Scientist: How does a nanobody grip a surface where greasy side chains lie among lysines and carboxylates that prefer to stay in water? That is the problem at this site on the N-terminal MTTase domain of RimO, the ribosomal protein uS12 methylthiotransferase of Caldicellulosiruptor saccharolyticus.

The target is: VKVGFVSLGCNKNLVDSEIMMGACKEAGFEITPNAEDADVIVINTCGFINDAKQESIDTILEMAEYKNKKCKFLIVTGCLSQRYKDDILKELPEVDAILGVKEMLKLPNVIKKLYE

The starting nanobody is: QVQLQESGGGLVQAGGSLRLSCTTSGFSLNVAAMSWFRQAPGEEREFVGEIDSVLDTTRYADSVKGRFTISRDNAKNTFYLQMNSLKTEDTAVYYCARPKKIVGATNPEYYDPWGQGTQVTVSS

Co-folded model of the target and the binder:
Amino acid sequence: VKVGFVSLGCNKNLVDSEIMMGACKEAGFEITPNAEDADVIVINTCGFINDAKQESIDTILEMAEYKNKKCKFLIVTGCLSQRYKDDILKELPEVDAILGVKEMLKLPNVIKKLYE
Amino acid sequence: QVQLQESGGGLVQAGGSLRLSCTTSGFSLNVAAMSWFRQAPGEEREFVGEIDSVLDTTRYADSVKGRFTISRDNAKNTFYLQMNSLKTEDTAVYYCARPKKIVGATNPEYYDPWGQGTQVTVSS
């Protein structure tokens, strides 16, 4: 199972993505730089700022197109308000899981659950 | 396929405690997460809290945080809602419901299946 990461916005999101990549590697997942090659795509974003919210939605829609190809699961992570999570679920049913910052190290467990 | 049944509701005085149970049954009993909702007369179903074994988290609505605790007993396929320091505004039918996705939703439409509910009445 190959996992691809898309990190949006700031340096903190890049560091958080690196932490999640490490957790996935330790759990036996392979990391890929290519969306076309990913079985799972993880979008790491912060949805508290209006500009970041629209960029996140646009990116999720773009990555959702890969679910018509190899991608099985689309996961959104980041610093997300409850209202933003609800908006994602309403507008973007292609999203299979949403993880907040406190749950990032559980990403491998979430991926395993989705494959059950 | 999964079926949920609440029990443990009843009449209790304000300031008291009550423990609700949600027993799971059916084919493929690997239920990783469960939420509690409540519905007062004339109102919409309101999120109370959730336990998620995949995320290893619990979360609660602000109105019950510090007073209510969700737990599970895997050996009994049962989830619990411990309600302490009960108030009259906690009077409602309480439901357990399984989230459809690992997403942290609070809108009832993202939950399936639901239990039949158990009445909790808090008297002053």

Colleague: Every structure and binding effect here is computed, not measured. Numbering runs sequentially along each chain, with no antibody scheme. Each mutant is made from, and compared with, the incumbent, meaning the best design so far.

Scientist: Does Val54→Asn, in the binder's CDR2, loosen its hold?

Colleague: Yes, the predicted hold is greatly reduced. Val54 rests against the target's helical Asn109, Val110 and Lys113, whereas the mutant has no reliable pose. An amide probably pays to shed water where valine fits comfortably. The start remains the incumbent.

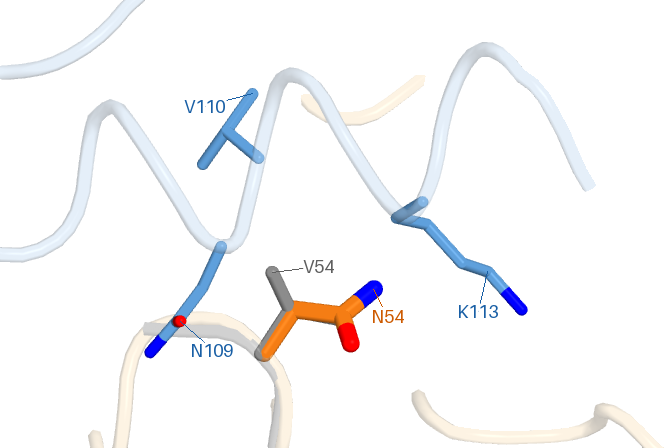
Val54→Asn beside target Asn109, Val110 and Lys113, with the old side chain gray, the new one orange and target residues blue. Here and below, any dashes link polar atoms that lie close in one sampled model; the discussion ignores those that don't recur across predictions.

Scientist: Tell me if Leu55→Val with Arg59→Gln compromises binding.

Colleague: Yes, predicted binding is badly compromised. In CDR2, Leu55 lies against target Glu103, while Arg59 only grazes target Gln82. The mutant cannot be placed with confidence. Valine may lack the reach, but neither edit can be blamed separately.

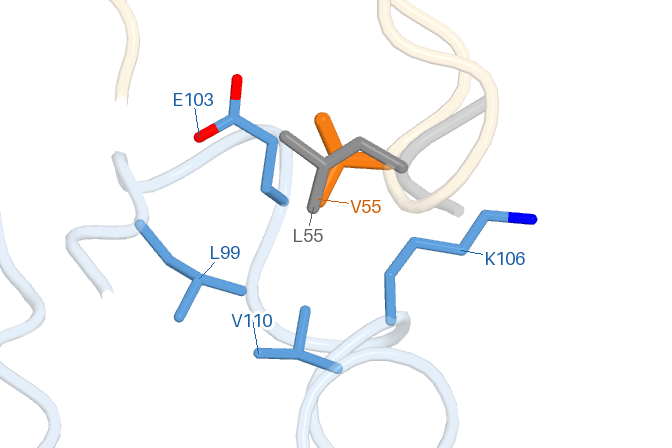
Leu55→Val with target Leu99, Glu103, Lys106 and Val110.

Scientist: Is Ala32→Glu with Ile102→Leu a downgrade from the incumbent?

Colleague: Yes, a large predicted downgrade, with no trustworthy pose. Ile102 in CDR3 shares a backbone hydrogen bond with the target's strand residue Ile98. It also leans on target Lys113, which Ala32 in CDR1 just brushes. Leucine branches farther from the backbone and may support that strand-like pairing less well, though the glutamate could also be responsible.

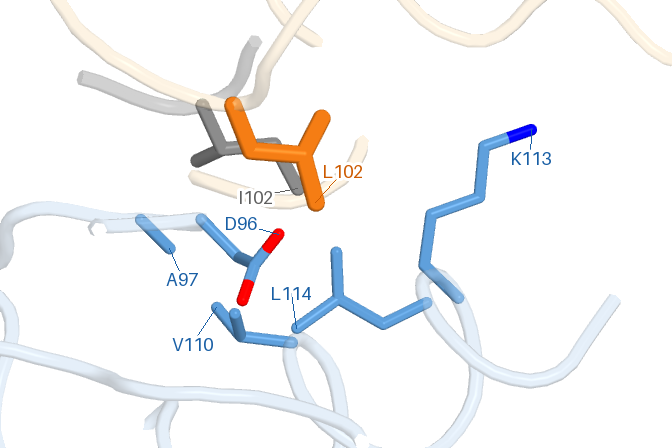
Ile102→Leu with target Asp96, Ala97, Val110, Lys113 and Leu114.

Scientist: Does Ile102→Leu weaken binding when paired with Thr106→Gly?

Colleague: Yes, severely, in the prediction. Binder Thr106 only skims target Gln82 and Asp86, and again no dependable pose emerges. Two failures sharing leucine cast suspicion on it, but glycine might independently make CDR3 too flexible.

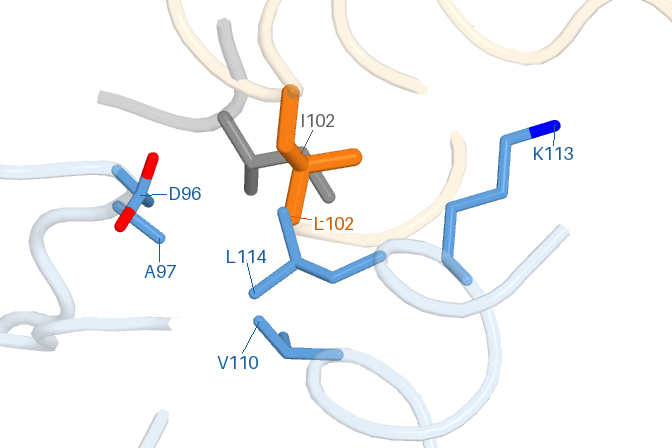
Ile102→Leu amid target Asp96, Ala97, Val110, Lys113 and Leu114.

Scientist: What is the expected effect of Gly104→Ile with Tyr110→Phe, both in CDR3?

Colleague: They are expected to enhance binding, and this mutant becomes the incumbent. Ile104 keeps glycine's backbone hydrogen bond to target Gln82, adds one to Lys85 and reaches Glu103. Where tyrosine met only target Leu89, phenylalanine also lies against Asp86 and Lys90. Binder Ile102 gains contact with target Ala97 and Leu114, while binder Thr57 and Val103 let go of target Glu103 and Ala97, respectively. A more hydrophobic loop seems to seat better, though this comparison cannot divide the credit.

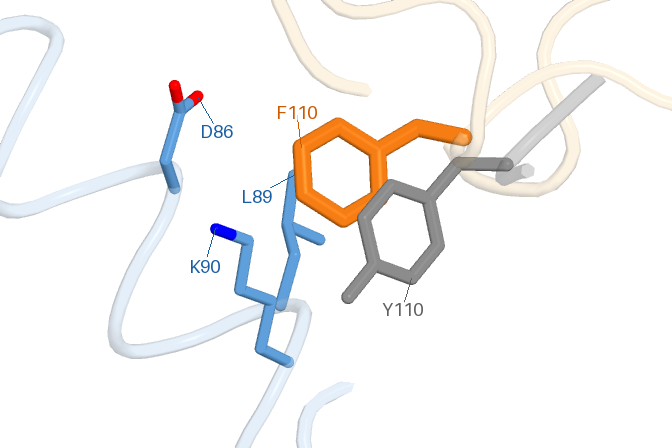
Tyr110→Phe with target Asp86, Leu89 and Lys90.

Scientist: Does Val54→Phe reduce the binder's hold?

Colleague: Yes, the modelled hold drops sharply. Valine's fit against target Asn109, Val110 and Lys113 gives way to an uncertain pose. Being hydrophobic is apparently not enough, and the ring is probably too bulky.

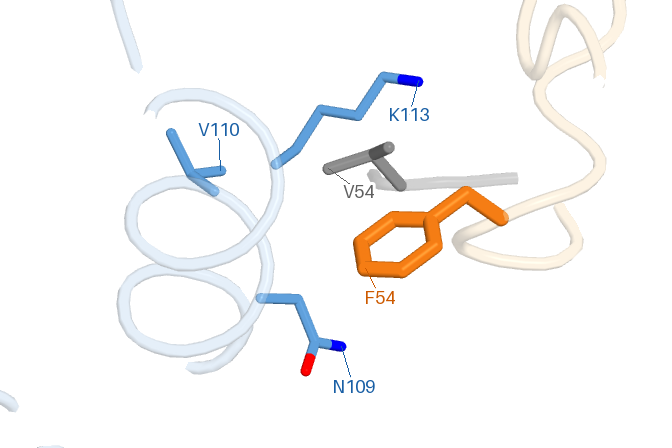
Val54→Phe laid onto the earlier design's pose, with target Asn109, Val110 and Lys113.

Scientist: Tell me if the reversal Phe110→Tyr compromises binding.

Colleague: Yes, computed binding suffers greatly. No credible pose replaces the ring's contacts with target Asp86, Leu89 and Lys90. Only a hydroxyl is added, so phenylalanine matters in this incumbent. Tyrosine does fit in the start, which suggests that the loop carrying Ile104 leaves the hydroxyl less room or less access to water.

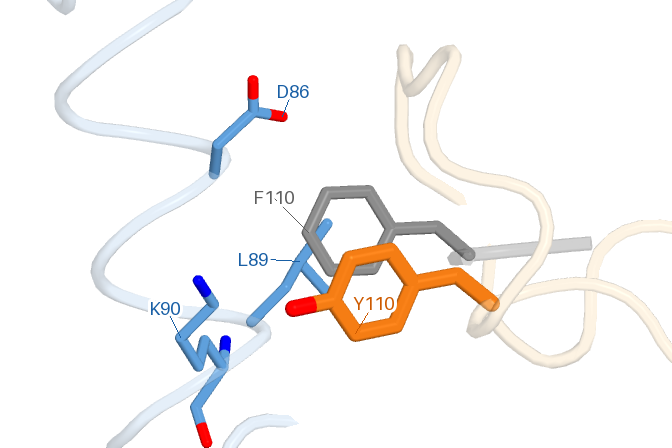
Phe110→Tyr with target Asp86, Leu89 and Lys90.

Scientist: Should Asn30→His, Asp56→Gly and Phe110→Tyr together count as a downgrade?

Colleague: Yes, a steep predicted downgrade, with no settled pose. Binder Asn30 hydrogen-bonds to target Lys113 and Glu116, and binder Asp56 forms a salt bridge with target Lys106. Glycine cannot make that bridge, but the tyrosine alone could account for the result.

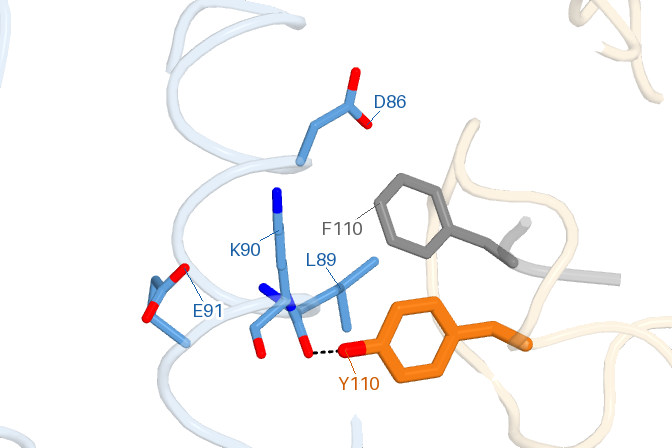
Phe110→Tyr with target Asp86, Leu89, Lys90 and Glu91.

Scientist: Does combining Val54→Leu, Ile104→Gly and Asn107→Asp weaken binding?

Colleague: Yes, it is predicted to, so the incumbent stays. Leu54 keeps valine's target partners, and position 107 trades a faint touch on target Asp86 for a salt bridge to Lys90. However, Gly104 loses target Lys85 and Glu103, and binder Phe110 loses target Asp86, although binder Val103 regains target Ala97. The losses plausibly outweigh the new charge pair.

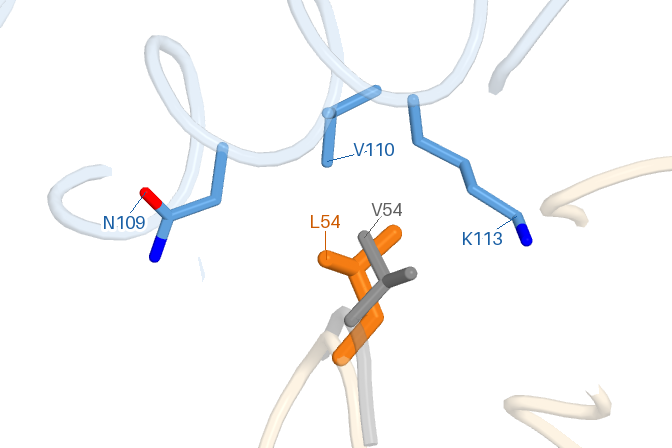
Val54→Leu with target Asn109, Val110 and Lys113.

Scientist: What should I expect from Asn30→Gly, Asp56→Pro and Ile104→Val?

Colleague: They are expected to diminish binding greatly, and the pose is unresolved. Glycine removes the side chain near target Glu116, proline removes the charge paired with target Lys106, and valine shortens the reach toward target Glu103. Glycine and proline could also reshape their loops, so no single cause stands out.

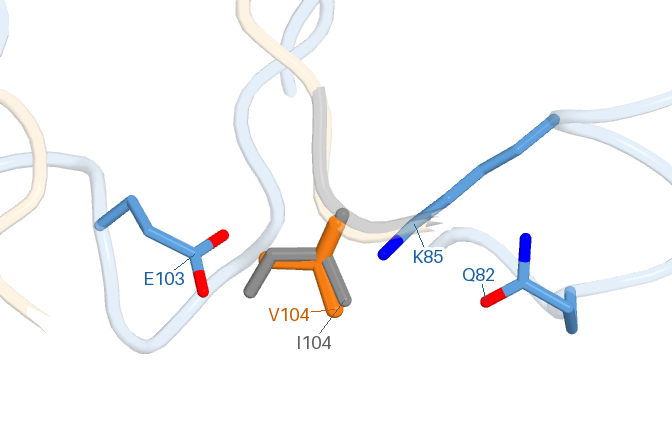
Ile104→Val with target Gln82, Lys85 and Glu103.

Scientist: Does Val103→Ser loosen the hold?

Colleague: Yes, the predicted hold is far weaker. This CDR3 valine touches target Leu89 and Ile98, while serine keeps only Leu89. Neighbouring binder Ile104 also shifts its packing from target Glu103 to Lys85. A small polar group seems a poor cover for that hydrophobic patch between helix and strand.

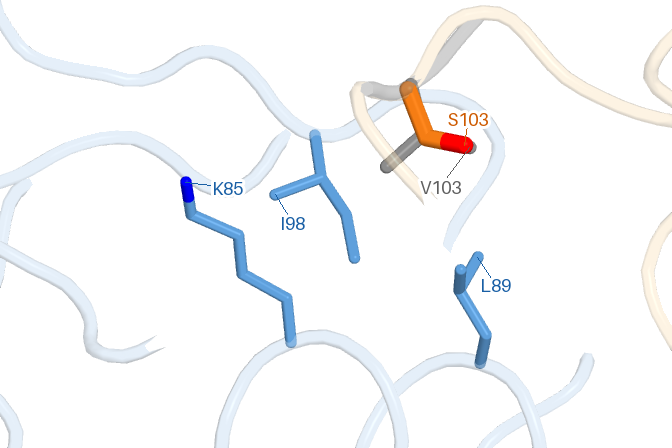
Val103→Ser with target Lys85, Leu89 and Ile98.

Scientist: Tell me if Asn30→His, Ala32→Leu and Phe110→Arg compromise binding.

Colleague: Yes, modelled binding is heavily compromised, with no convincing pose. Both CDR1 edits add bulk near target Lys113. Arginine brings positive charge where the ring meets target Leu89 and Lys90, which may be unfavorable despite nearby Asp86. These effects cannot be separated.

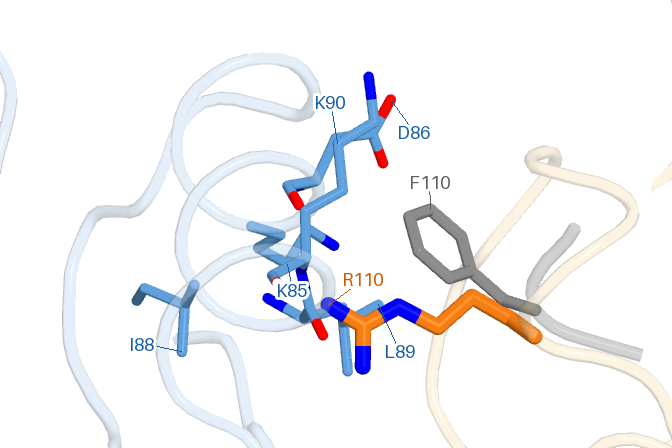
Phe110→Arg laid onto the earlier design's pose, with target Lys85, Asp86, Ile88, Leu89 and Lys90.

Scientist: Is Leu29→Ser, in CDR1, a downgrade?

Colleague: No, a predicted upgrade, and it joins the incumbent. Leucine has no steady target contact, and serine only brushes target Lys113 and Glu116. Those contacts hardly explain the gain, though the smaller residue may let the loop settle more easily.

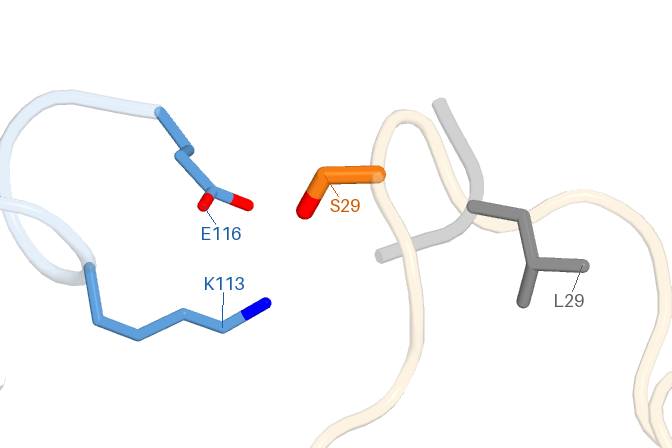
Leu29→Ser, with the old binder laid onto the new pose, near target Lys113 and Glu116.

Scientist: Does Val54→Glu weaken binding?

Colleague: Yes, drastically, by prediction. Glutamate might seem a partner for target Lys113, yet no reliable pose results. Valine also covers target Asn109 and Val110, and burying a charge there probably costs more than a salt bridge could repay.

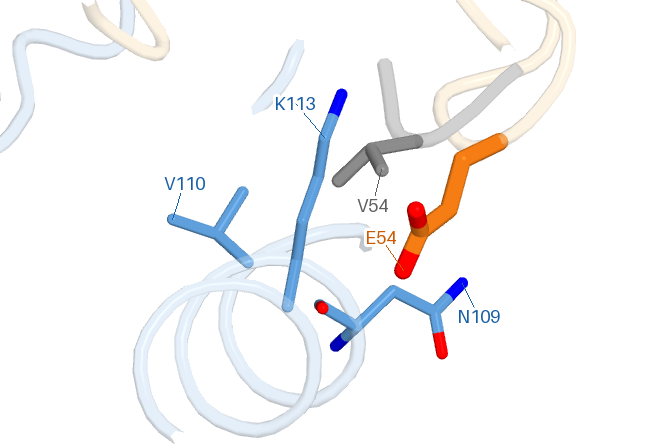
Val54→Glu with target Asn109, Val110 and Lys113.

Scientist: What is the expected effect of Ser29→Tyr, Ile102→Met and Phe110→Leu?

Colleague: Binding is expected to fall a long way, and the mutant's placement is uncertain. The incumbent's Ile102 nestles among target Ala97, Val110, Lys113 and Leu114. Flexible methionine may fill that space poorly, leucine lacks the flat ring that meets target Leu89, and tyrosine returns bulk to binder position 29. Any of these could contribute.

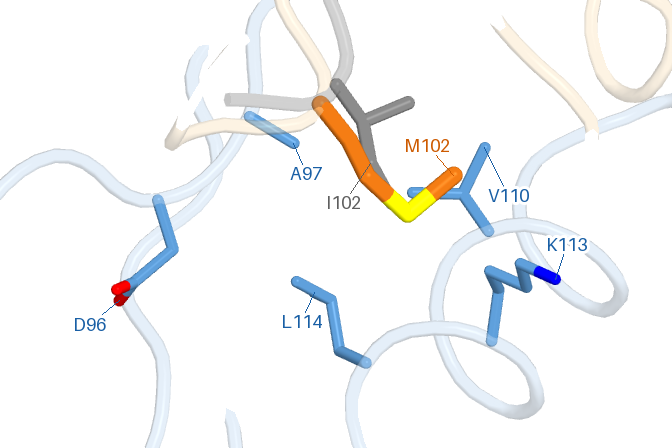
Ile102→Met with target Asp96, Ala97, Val110, Lys113 and Leu114.

Scientist: Do Lys101→His, Val103→Phe and Phe110→Asn reduce the hold?

Colleague: Yes, the computed hold is much reduced, with no clear pose. Binder Lys101 lies along target Leu89 and Asp96 and hydrogen-bonds to the backbone of target Pro93 and Val95, which histidine may not reach. The other edits change the cover over target Leu89, one adding bulk and the other polarity, so the cause stays open.

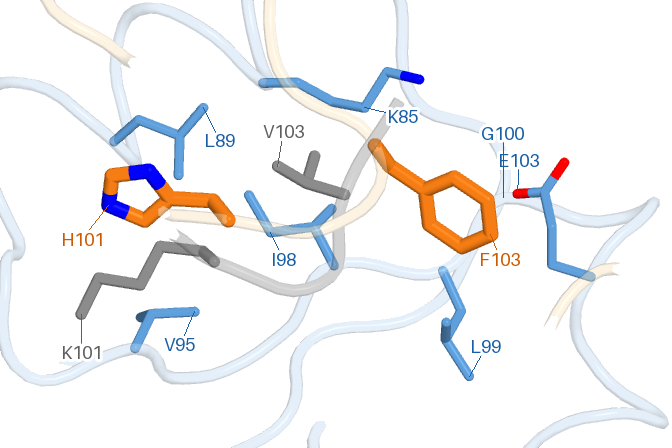
Val103→Phe and Lys101→His laid onto the earlier design's pose, with target residues including Lys85, Leu89, Val95 and Ile98.

Scientist: Tell me if Val54→Ser, Val103→Phe and Phe110→Ile compromise binding.

Colleague: Yes, predicted binding is seriously compromised. The edits alter both CDR2's contact around target Val110 and CDR3's around target Leu89 and Ile98. Without a dependable pose, a mismatch of size and polarity is only an inference.

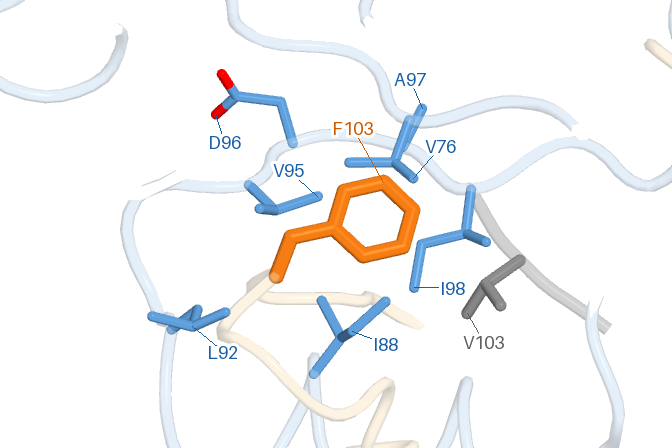
Val103→Phe laid onto the earlier design's pose, with target residues including Ile88, Leu92, Val95 and Ile98.

Scientist: Is the mutant with Asn30→Ser, Asp56→Glu and Ala105→Thr a downgrade?

Colleague: No, a predicted upgrade, and all three edits are kept. Ser30 retains the backbone hydrogen bond to target Lys113 and adds another bond to that residue. Glu56 preserves aspartate's packing and salt bridge with target Lys106. Thr105 hydrogen-bonds to target Gln82, where alanine only grazed Gln82 and Leu89. Binder Val54 also gains a backbone hydrogen bond to target Asn109. The added polar contacts plausibly help, but no edit earns the credit alone.

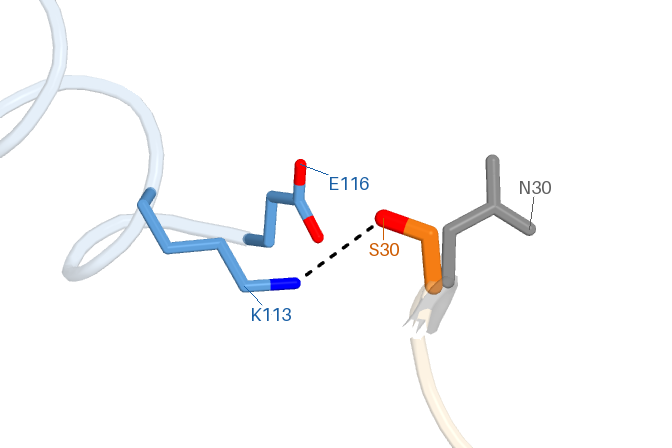
Asn30→Ser with target Lys113 and Glu116.

Scientist: Which design is best overall?

Colleague: This incumbent, which carries Leu29→Ser, Asn30→Ser, Asp56→Glu, Gly104→Ile, Ala105→Thr and Tyr110→Phe. It is predicted to bind far better than the start, and its interface is modelled with confidence.

Its sequence is: QVQLQESGGGLVQAGGSLRLSCTTSGFSSSVAAMSWFRQAPGEEREFVGEIDSVLETTRYADSVKGRFTISRDNAKNTFYLQMNSLKTEDTAVYYCARPKKIVITTNPEFYDPWGQGTQVTVSS

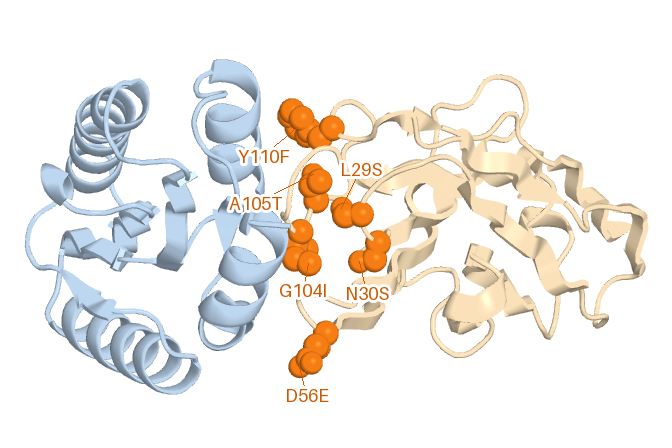
The whole final complex, with the target pale blue, the binder pale orange and side chains that differ from the start as orange spheres.

Scientist: So what does this target want from a binder?

Colleague: The predictions favor closely fitted hydrophobic side chains at the centre. Single edits support binder Val54 against the helix bearing target Val110, binder Val103 over target Leu89 and Ile98, and binder Phe110 beside target Leu89. The binder's Lys101, Ile102 and Ile104 add packing and hydrogen bonds involving backbone, though their evidence comes from combined edits.

Around that centre, the predictions favor a small polar residue at binder position 29 and, as a group, serine at 30, threonine at 105 and glutamate at 56 facing target Lys106. In the binder, they argue against an amide, a negative charge or an aromatic ring at 54, serine at 103, and a hydroxyl on the ring at 110 when Ile104 is present.